# Nanobody mutations against a Lactobacillales acylphosphatase

The target was an acylphosphatase from Lactobacillales, a small enzyme that hydrolyses acyl phosphates. The site was a mostly helical surface where small hydrophobic side chains lay among polar and charged ones.

Target sequence: MRAVTLKATGRVQGVGFRWATKVAADKCGVNGIVRNLMDGSVFIEAEGEDQRVQVFIDVVRQSPTDFGKVKHLEVHEVEPQNYHDFRITN

Starting nanobody (VHH): QVQLQESGGGLVQAGGSLKLSCTASGLTVSDYSMGWFRQIARKKREFVASITSIAGFTNYLDSVKGRFIISRDDAKNTLYLQMNSLKPEDTAVYYCAASDKSSFATRPENWKYWGQGTQVTVSS

Predicted complex (target, then binder):
């Protein structure tokens, strides 16, 4: 079990990024949340099996939508929150 | 101990199709990023396509997008490359490769295991 927070900076708001992130999370089988932050970045919590979480991080870093561009991705290891799904929380 | 064995290469006319196979032993294809590279004459190996270990996210060289399809069959421990609408410039030795690094690596030095290659020749 691995849990991370991600903060994506770049062209990540208003481009379908949160929905694409949820689709990627569901495909990877990771749980958590994604929401916009007021500074124009996107915040993500993701937890699951170690390899699934790593693939999810790689997908987000590659930018999961053609219309967005992740210029910088902060990744921090955290304690699991025991999410049961992956949700967009705004 | 780890072996990647390509097959399915051959001679085909332009506009034709081929399907390459890569059977793995000593590793499980679903645990690795799997990919295809190609090498023309003595040039550097060129990234062609990859598929991630989890969920099967794919990446393609721009010149093959829409023509080539990477896939895998976990039950047969085999990676595939369906090559459609082949062009003479697709002529190369095609290599199967596996990586335990980042899921979207495209540089050959980031790939750990390699097959011996299969020749694809596209006649004009």
């Amino acid at each position: 079990m691995r849990a991370v927070t991600l903060k994506a900076t770049g062209r990540v708001q208003g481009v379908g990024f949160r929905w694409a992130t949820k689709v990627a999370a569901d495909k990877c089988g990771v749980n958590g949340i994604v929401r916009n932050l007021m500074d124009g970045s996107v915040f993500i919590e993701a937890e699951g099996e170690d390899q699934r979480v790593q693939v999810f991080i790689d997908v987000v870093r590659q930018s999961p939508t053609d219309f967005g561009k992740v210029k910088h991705l902060e990744v921090h290891e955290v304690e699991p929150q025991n999410y049961h799904d992956f949700r967009i929380t705004n | 101990q780890v072996q990647l064995q390509e097959s399915g290469g051959g001679l085909v006319q332009a506009g034709g199709s081929l399907k390459l196979s890569c059977t793995a032993s000593g590793l499980t294809v679903s645990d690795y990023s799997m990919g295809w590279f190609r090498q023309i004459a003595r040039k550097k190996r060129e990234f062609v396509a990859s598929i991630t270990s989890i969920a099967g996210f794919t990446n393609y060289l721009d010149s093959v997008k829409g023509r080539f399809i990477i896939s895998r069959d976990d039950a047969k421990n085999t990676l595939y490359l369906q090559m459609n609408s082949l062009k003479p410039e697709d002529t190369a030795v095609y290599y199967c490769a596996a990586s335990d690094k980042s899921s979207f690596a495209t540089r050959p030095e980031n790939w750990k295991y390699w097959g011996q290659g299969t020749q694809v020749t596209v006649s004009s």

None of these binders was made or assayed, so all structures and binding effects are predictions. Numbering is sequential along each chain and follows no antibody scheme.

At the start, the binder's CDR2 rested Phe57 against target Ala24, Lys27, Cys28 and Val59, and Ile54 against target Gln51 and Val55. In CDR3, Phe104 lay on target Asp58, Val59 and Gln62, while in CDR1, Asp31 made a backbone hydrogen bond to target Gln51. Each step mutated the parent, meaning the best design so far, and was compared with it.

## Step 1: D100K/S103G

In CDR3, Asp100 had no steady target contact, while Ser103 packed against target Asp58 and hydrogen-bonded to it through both backbone and side chain. With D100K/S103G, the binder was predicted to bind more loosely. It could not be placed reliably, and the parent stayed. Losing the serine hydroxyl may have mattered here, but its effect could not be separated from the charge reversal.

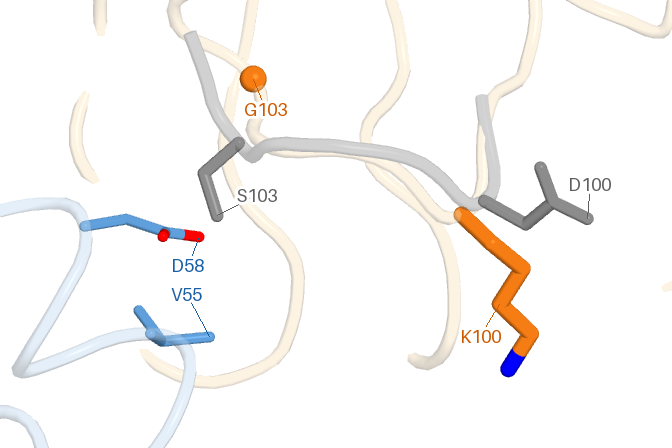
D100K/S103G laid onto the parent's pose near target Val55 and Asp58, with old side chains gray, new ones orange and target residues blue. These views use one predicted model apiece and draw its polar contacts as dashes; a bond that most other predictions lack is treated as absent in the text.

## Step 2: S53F/S102A

Ser53 in CDR2 hydrogen-bonded to target Gln51, and Ser102 in CDR3 grazed target Asp58. Both became nonpolar, and the computed hold on the target was looser. The parent was kept. No dependable pose emerged to show whether the missing hydroxyls or the added ring were responsible.

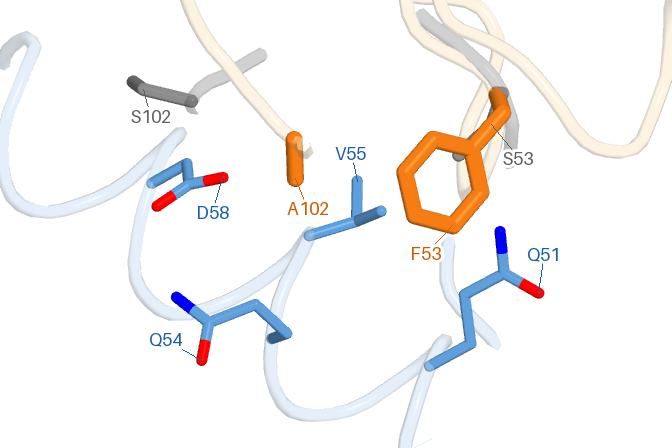
S53F/S102A overlaid on the parent's pose, with target Gln51, Gln54, Val55 and Asp58.

## Step 3: S53F/A55G/S103G

Binder Ser53 and Ser103 hydrogen-bonded to target Gln51 and Asp58 respectively, and Ala55 in CDR2 leaned on target Lys27. Mutating all three helped predicted binding, and this design became the parent.

The new residues made only light contact: Phe53 with target Gln51, Gly55 with Lys27, and Gly103 with Val55 and Asp58. However, binder Ser102 now packed against target Gln51, and binder Phe104 gained a backbone hydrogen bond to target Asp58. The glycines may have let the loops settle differently. S53F and S103G had each appeared in a losing pair, so either A55G or the combination probably mattered.

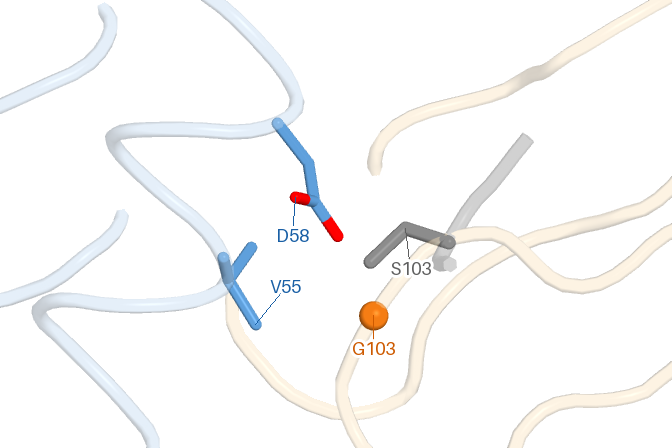
S103G beside target Val55 and Asp58.

## Step 4: N59S/S102Y

Asn59 in CDR2 brushed target Gln62, and binder Ser102 sat against target Gln51. The N59S/S102Y variant was predicted to bind far more loosely and was dropped. Its placement was uncertain. Tyrosine may have been too bulky for the space beside Gln51, although the shorter side chain at binder position 59 could also have contributed.

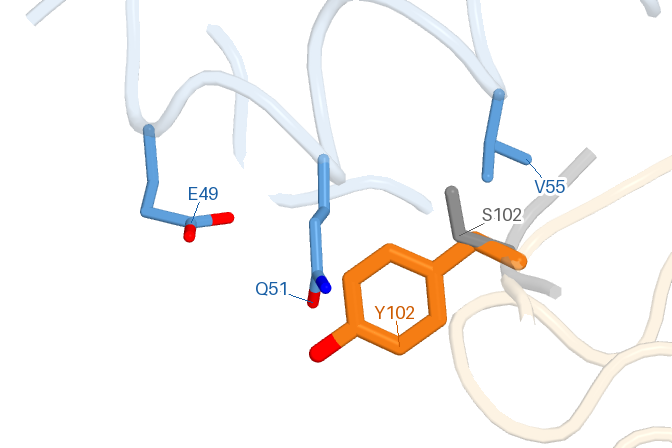
S102Y superimposed on the parent's pose, near target Glu49, Gln51 and Val55.

## Step 5: N59H/S102A

The same binder residues, Asn59 at the edge of target Gln62 and Ser102 against target Gln51, became histidine and alanine. The modelled hold tightened, and both mutations were carried forward.

His59 packed against target Gln62, and Ala102 kept the contact with target Gln51, which evidently needed no hydroxyl. The histidine ring probably offered the glutamine a broader surface than asparagine had, though neither mutation was tried alone.

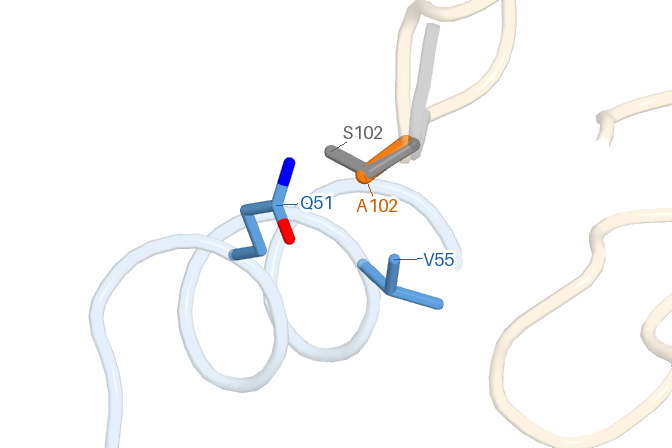
S102A beside target Gln51 and Val55.

## Step 6: T52Q/F53Y/F104W

In CDR2, Thr52 and Phe53 lightly touched target Val55 and Gln51 respectively. Binder Phe104 lay on target Asp58, Val59 and Gln62. Enlarging all three hurt predicted binding badly, and the parent stood. No trustworthy pose was found. Tryptophan may have overfilled the space that suited phenylalanine, or the CDR2 mutations may have disturbed their loop.

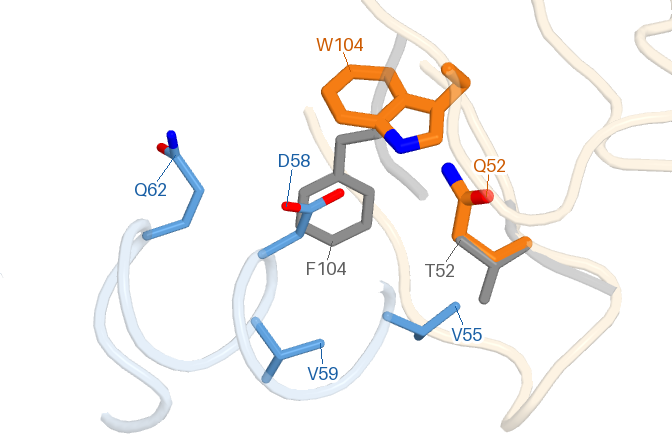
F104W and T52Q on the parent's pose, with target Val55, Asp58, Val59 and Gln62.

## Step 7: I54V/A102V

Binder Ile54 covered target Gln51, Arg52 and Val55, and binder Ala102 also met Gln51. With valine at both positions, the design was expected to bind much more loosely and was discarded. Its contacts could not be established. Trimming the isoleucine may have cost hydrophobic packing, while a branched side chain at 102 may have crowded the target.

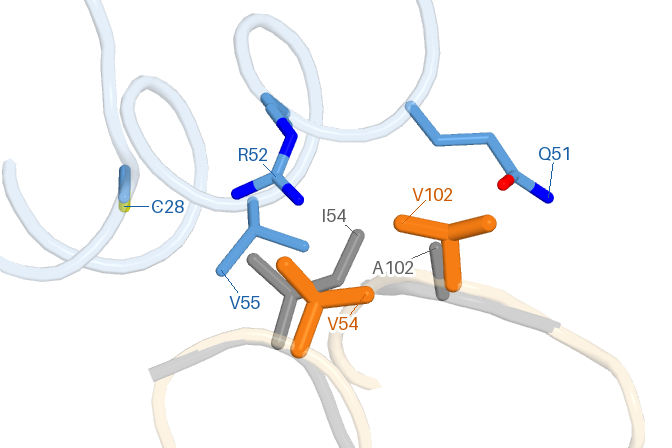
I54V/A102V laid over the parent's pose, with target Cys28, Gln51, Arg52 and Val55.

## Step 8: I54Y/G55D

Binder Ile54, against target Gln51, Arg52 and Val55, became tyrosine, and binder Gly55, just reaching target Lys27, became aspartate. The computed hold was far looser, so the parent remained. Aspartate could in principle pair with the lysine, but no reliable pose supported that. The large ring or the loss of glycine's flexibility may have distorted CDR2.

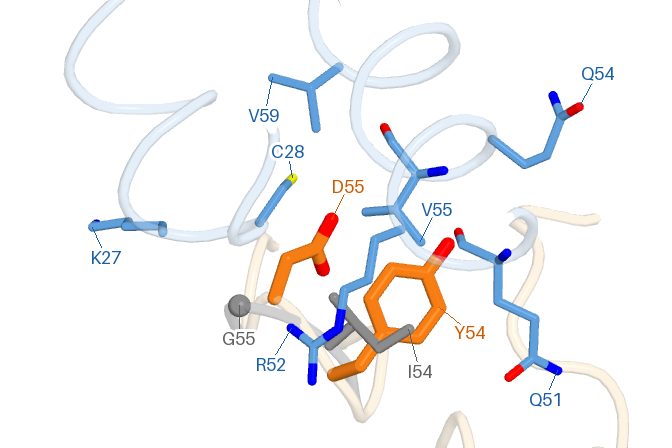
I54Y/G55D on the parent's pose, among target residues including Lys27, Gln51, Arg52 and Val55.

## Step 9: D100K/N110D

Neither Asp100 nor Asn110, both in CDR3, touched the target consistently. D100K/N110D helped predicted binding and gave the new parent.

Lys100 only grazed target Gln51, and Asp110 made no steady contact, so the contacts did not explain the gain. Redistributing charge might have stabilized the loop's shape. D100K had been in the losing pair of step 1, which suggested that N110D or the changed background mattered.

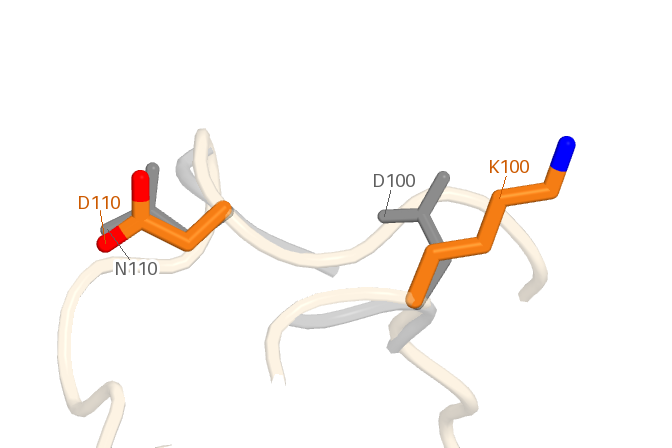
D100K/N110D, with no target residue near enough to draw.

## Step 10: F53K/H59N/K100E

Binder Phe53 and Lys100 both skimmed target Gln51, while binder His59 packed against target Gln62. The triple mutant was predicted to bind far more loosely and was set aside. It had no well-defined pose. Returning to asparagine probably gave up the histidine's packing, but the two charge changes could have mattered as much.

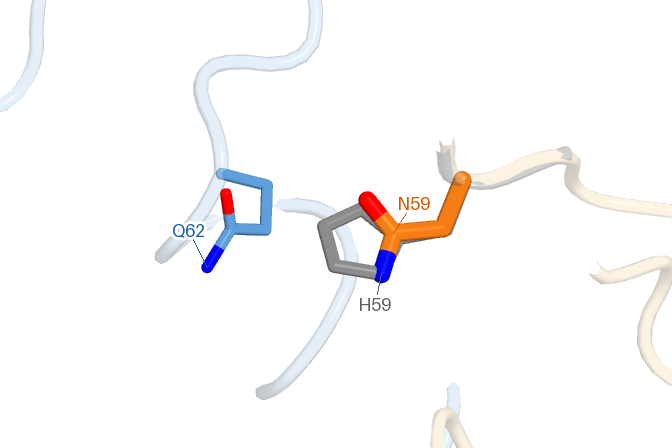
H59N overlaid on the parent's pose beside target Gln62.

## Step 11: A102S/G103S

Binder Ala102 rested on target Gln51, and binder Gly103 lightly met target Val55 and Asp58. Both reverted to serine. The modelled hold became much looser, and the parent was retained.

Ser102 only brushed target Val55 and Asp58, and Ser103 only Asp58. Binder His59 also lost its packing with target Gln62, and binder Phe104 its backbone hydrogen bond to Asp58. These slightly larger, polar residues seemed to shift the binder enough to undo contacts elsewhere.

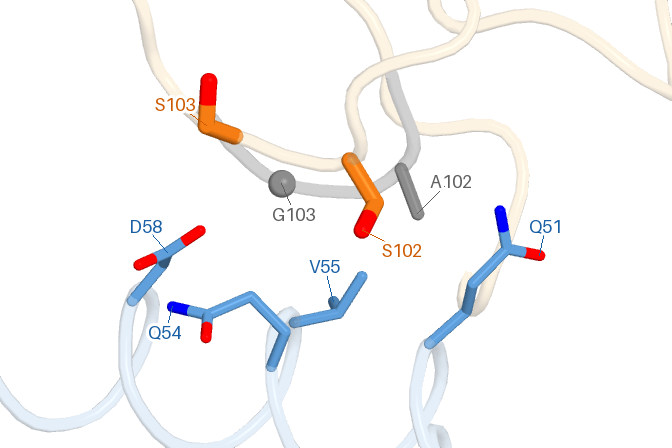
A102S/G103S with target Gln51, Gln54, Val55 and Asp58.

## Step 12: F53T/G55Q/A102I

Binder Phe53 and Gly55 made glancing contact with target Gln51 and Lys27 respectively, and binder Ala102 packed against Gln51. The three mutations greatly hurt predicted binding and were not kept. Although the pose was unresolved, the result fitted steps 4 and 7 in suggesting little room at position 102. Each of those variants carried another mutation too.

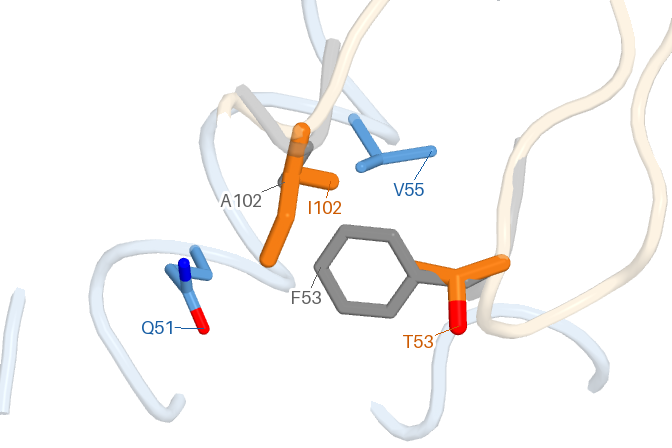
A102I and F53T superimposed on the parent's pose, near target Gln51 and Val55.

## Step 13: T52P/G55Y

Binder Thr52 just reached target Val55, as binder Gly55 did target Lys27. With T52P/G55Y, binding was expected to be far looser, and the parent stayed. No contacts could be assigned with confidence. Proline restricts the backbone, and replacing glycine removes conformational freedom, so either might have reshaped CDR2.

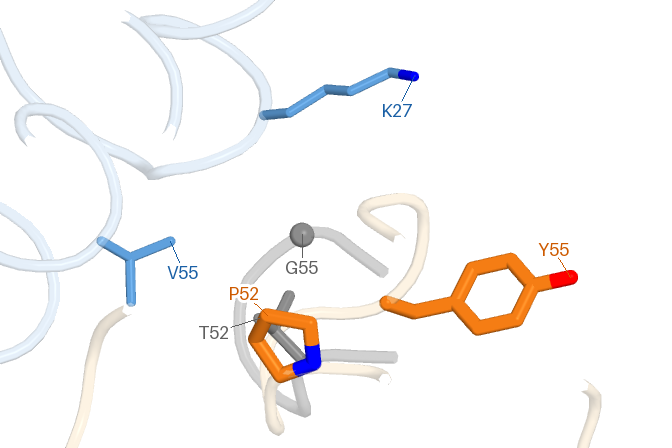
T52P/G55Y with target Lys27 and Val55.

## Step 14: H59L/F104A

Binder His59 lay against target Gln62. Binder Phe104 covered target Asp58, Val59 and Gln62 and made a backbone hydrogen bond to Asp58. Changing them to leucine and alanine left the computed hold far looser, and the variant was rejected.

Leu59 packed against target Val59 and Gln62, and binder Tyr60 gained a backbone hydrogen bond to Gln62, but Ala104 had no lasting contact. Loss of the aromatic ring was therefore the likelier cause.

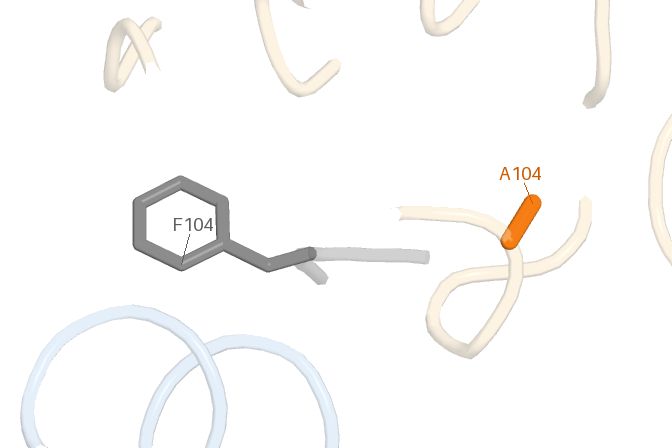
F104A with the parent laid onto the new pose and no target residue close enough to draw.

## Step 15: F53A/I54L/F104Y

Binder Phe53 grazed target Gln51, Ile54 sat on target Gln51, Arg52 and Val55, and Phe104 on target Asp58, Val59 and Gln62. Mutating them hurt predicted binding severely, leaving the parent in place.

Tyr104 kept the phenylalanine's contacts, including the backbone hydrogen bond. Ala53 had no steady contact, and Leu54 exchanged target Gln51 for Cys28. CDR2's withdrawal from Gln51 may explain the loss, though a cost from the tyrosine hydroxyl could not be excluded.

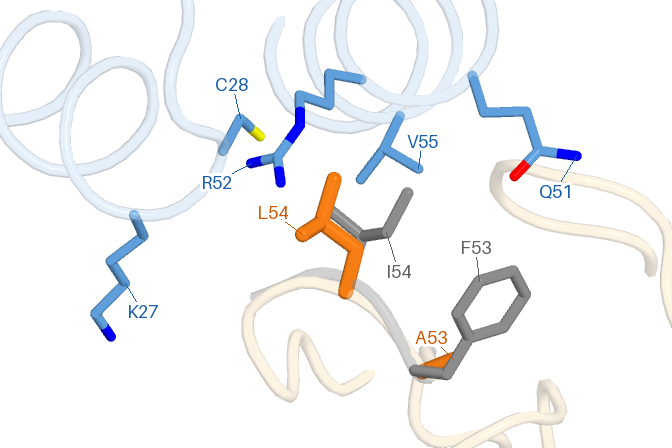
I54L and F53A with target Lys27, Cys28, Gln51, Arg52 and Val55.

## Step 16: T52L/F57W/G103I

Binder Phe57 nestled among target Ala24, Lys27, Cys28, Val55 and Val59. Binder Thr52 and Gly103 brushed target Val55, with Gly103 also reaching Asp58. With all three enlarged, the binder was predicted to bind much more loosely, and the parent was kept. No convincing pose emerged, plausibly because the added bulk crowded the area around target Val55.

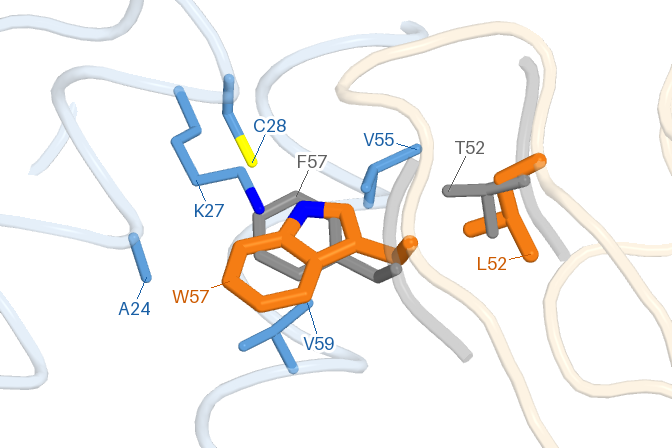
F57W and T52L on the parent's pose, with target Ala24, Lys27, Cys28, Val55 and Val59.

## The resulting design

The best design came from step 9 and carried S53F/A55G/N59H/D100K/S102A/S103G/N110D. Its predicted binding was far better than that of the starting nanobody, and its interface was modelled with moderate confidence.

Final sequence: QVQLQESGGGLVQAGGSLKLSCTASGLTVSDYSMGWFRQIARKKREFVASITFIGGFTHYLDSVKGRFIISRDDAKNTLYLQMNSLKPEDTAVYYCAASKKAGFATRPEDWKYWGQGTQVTVSS

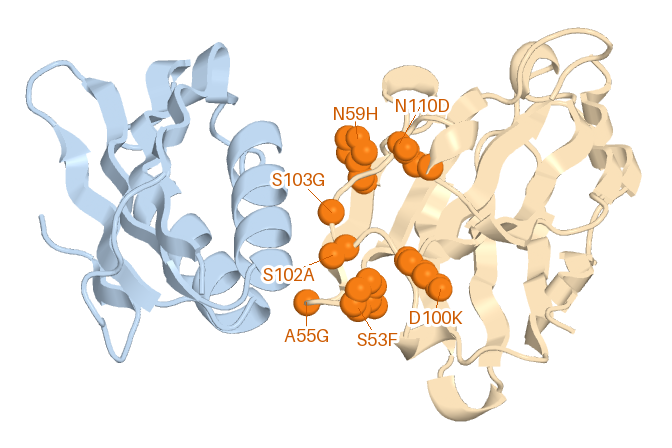
The whole final complex, with the target pale blue, the binder pale orange and side chains that differ from the start as orange spheres.

## What this target wants from a binder

The predictions favored hydrophobic packing around target Val55 and Val59. Three binder residues carried most of it: Ile54 on target Gln51, Arg52 and Val55; Phe57 on target Ala24, Lys27, Cys28 and both valines; and Phe104 on target Asp58, Val59 and Gln62, with a backbone hydrogen bond to Asp58. Binder His59 against target Gln62 and binder Ala102 against target Gln51 completed the interface.

Around these, the predictions favored small binder residues, with glycine at 55 and 103 and alanine at 102, even though a serine hydrogen bond to target Asp58 was given up. The Lys100/Asp110 pair also helped, apparently indirectly.

They argued against bulk at binder positions 52, 55, 102 and 103, against restoring both serines at 102 and 103, and against replacing Ile54, Phe57 or Phe104, even with similar residues. Every step combined mutations, so these preferences for individual positions remain inferences.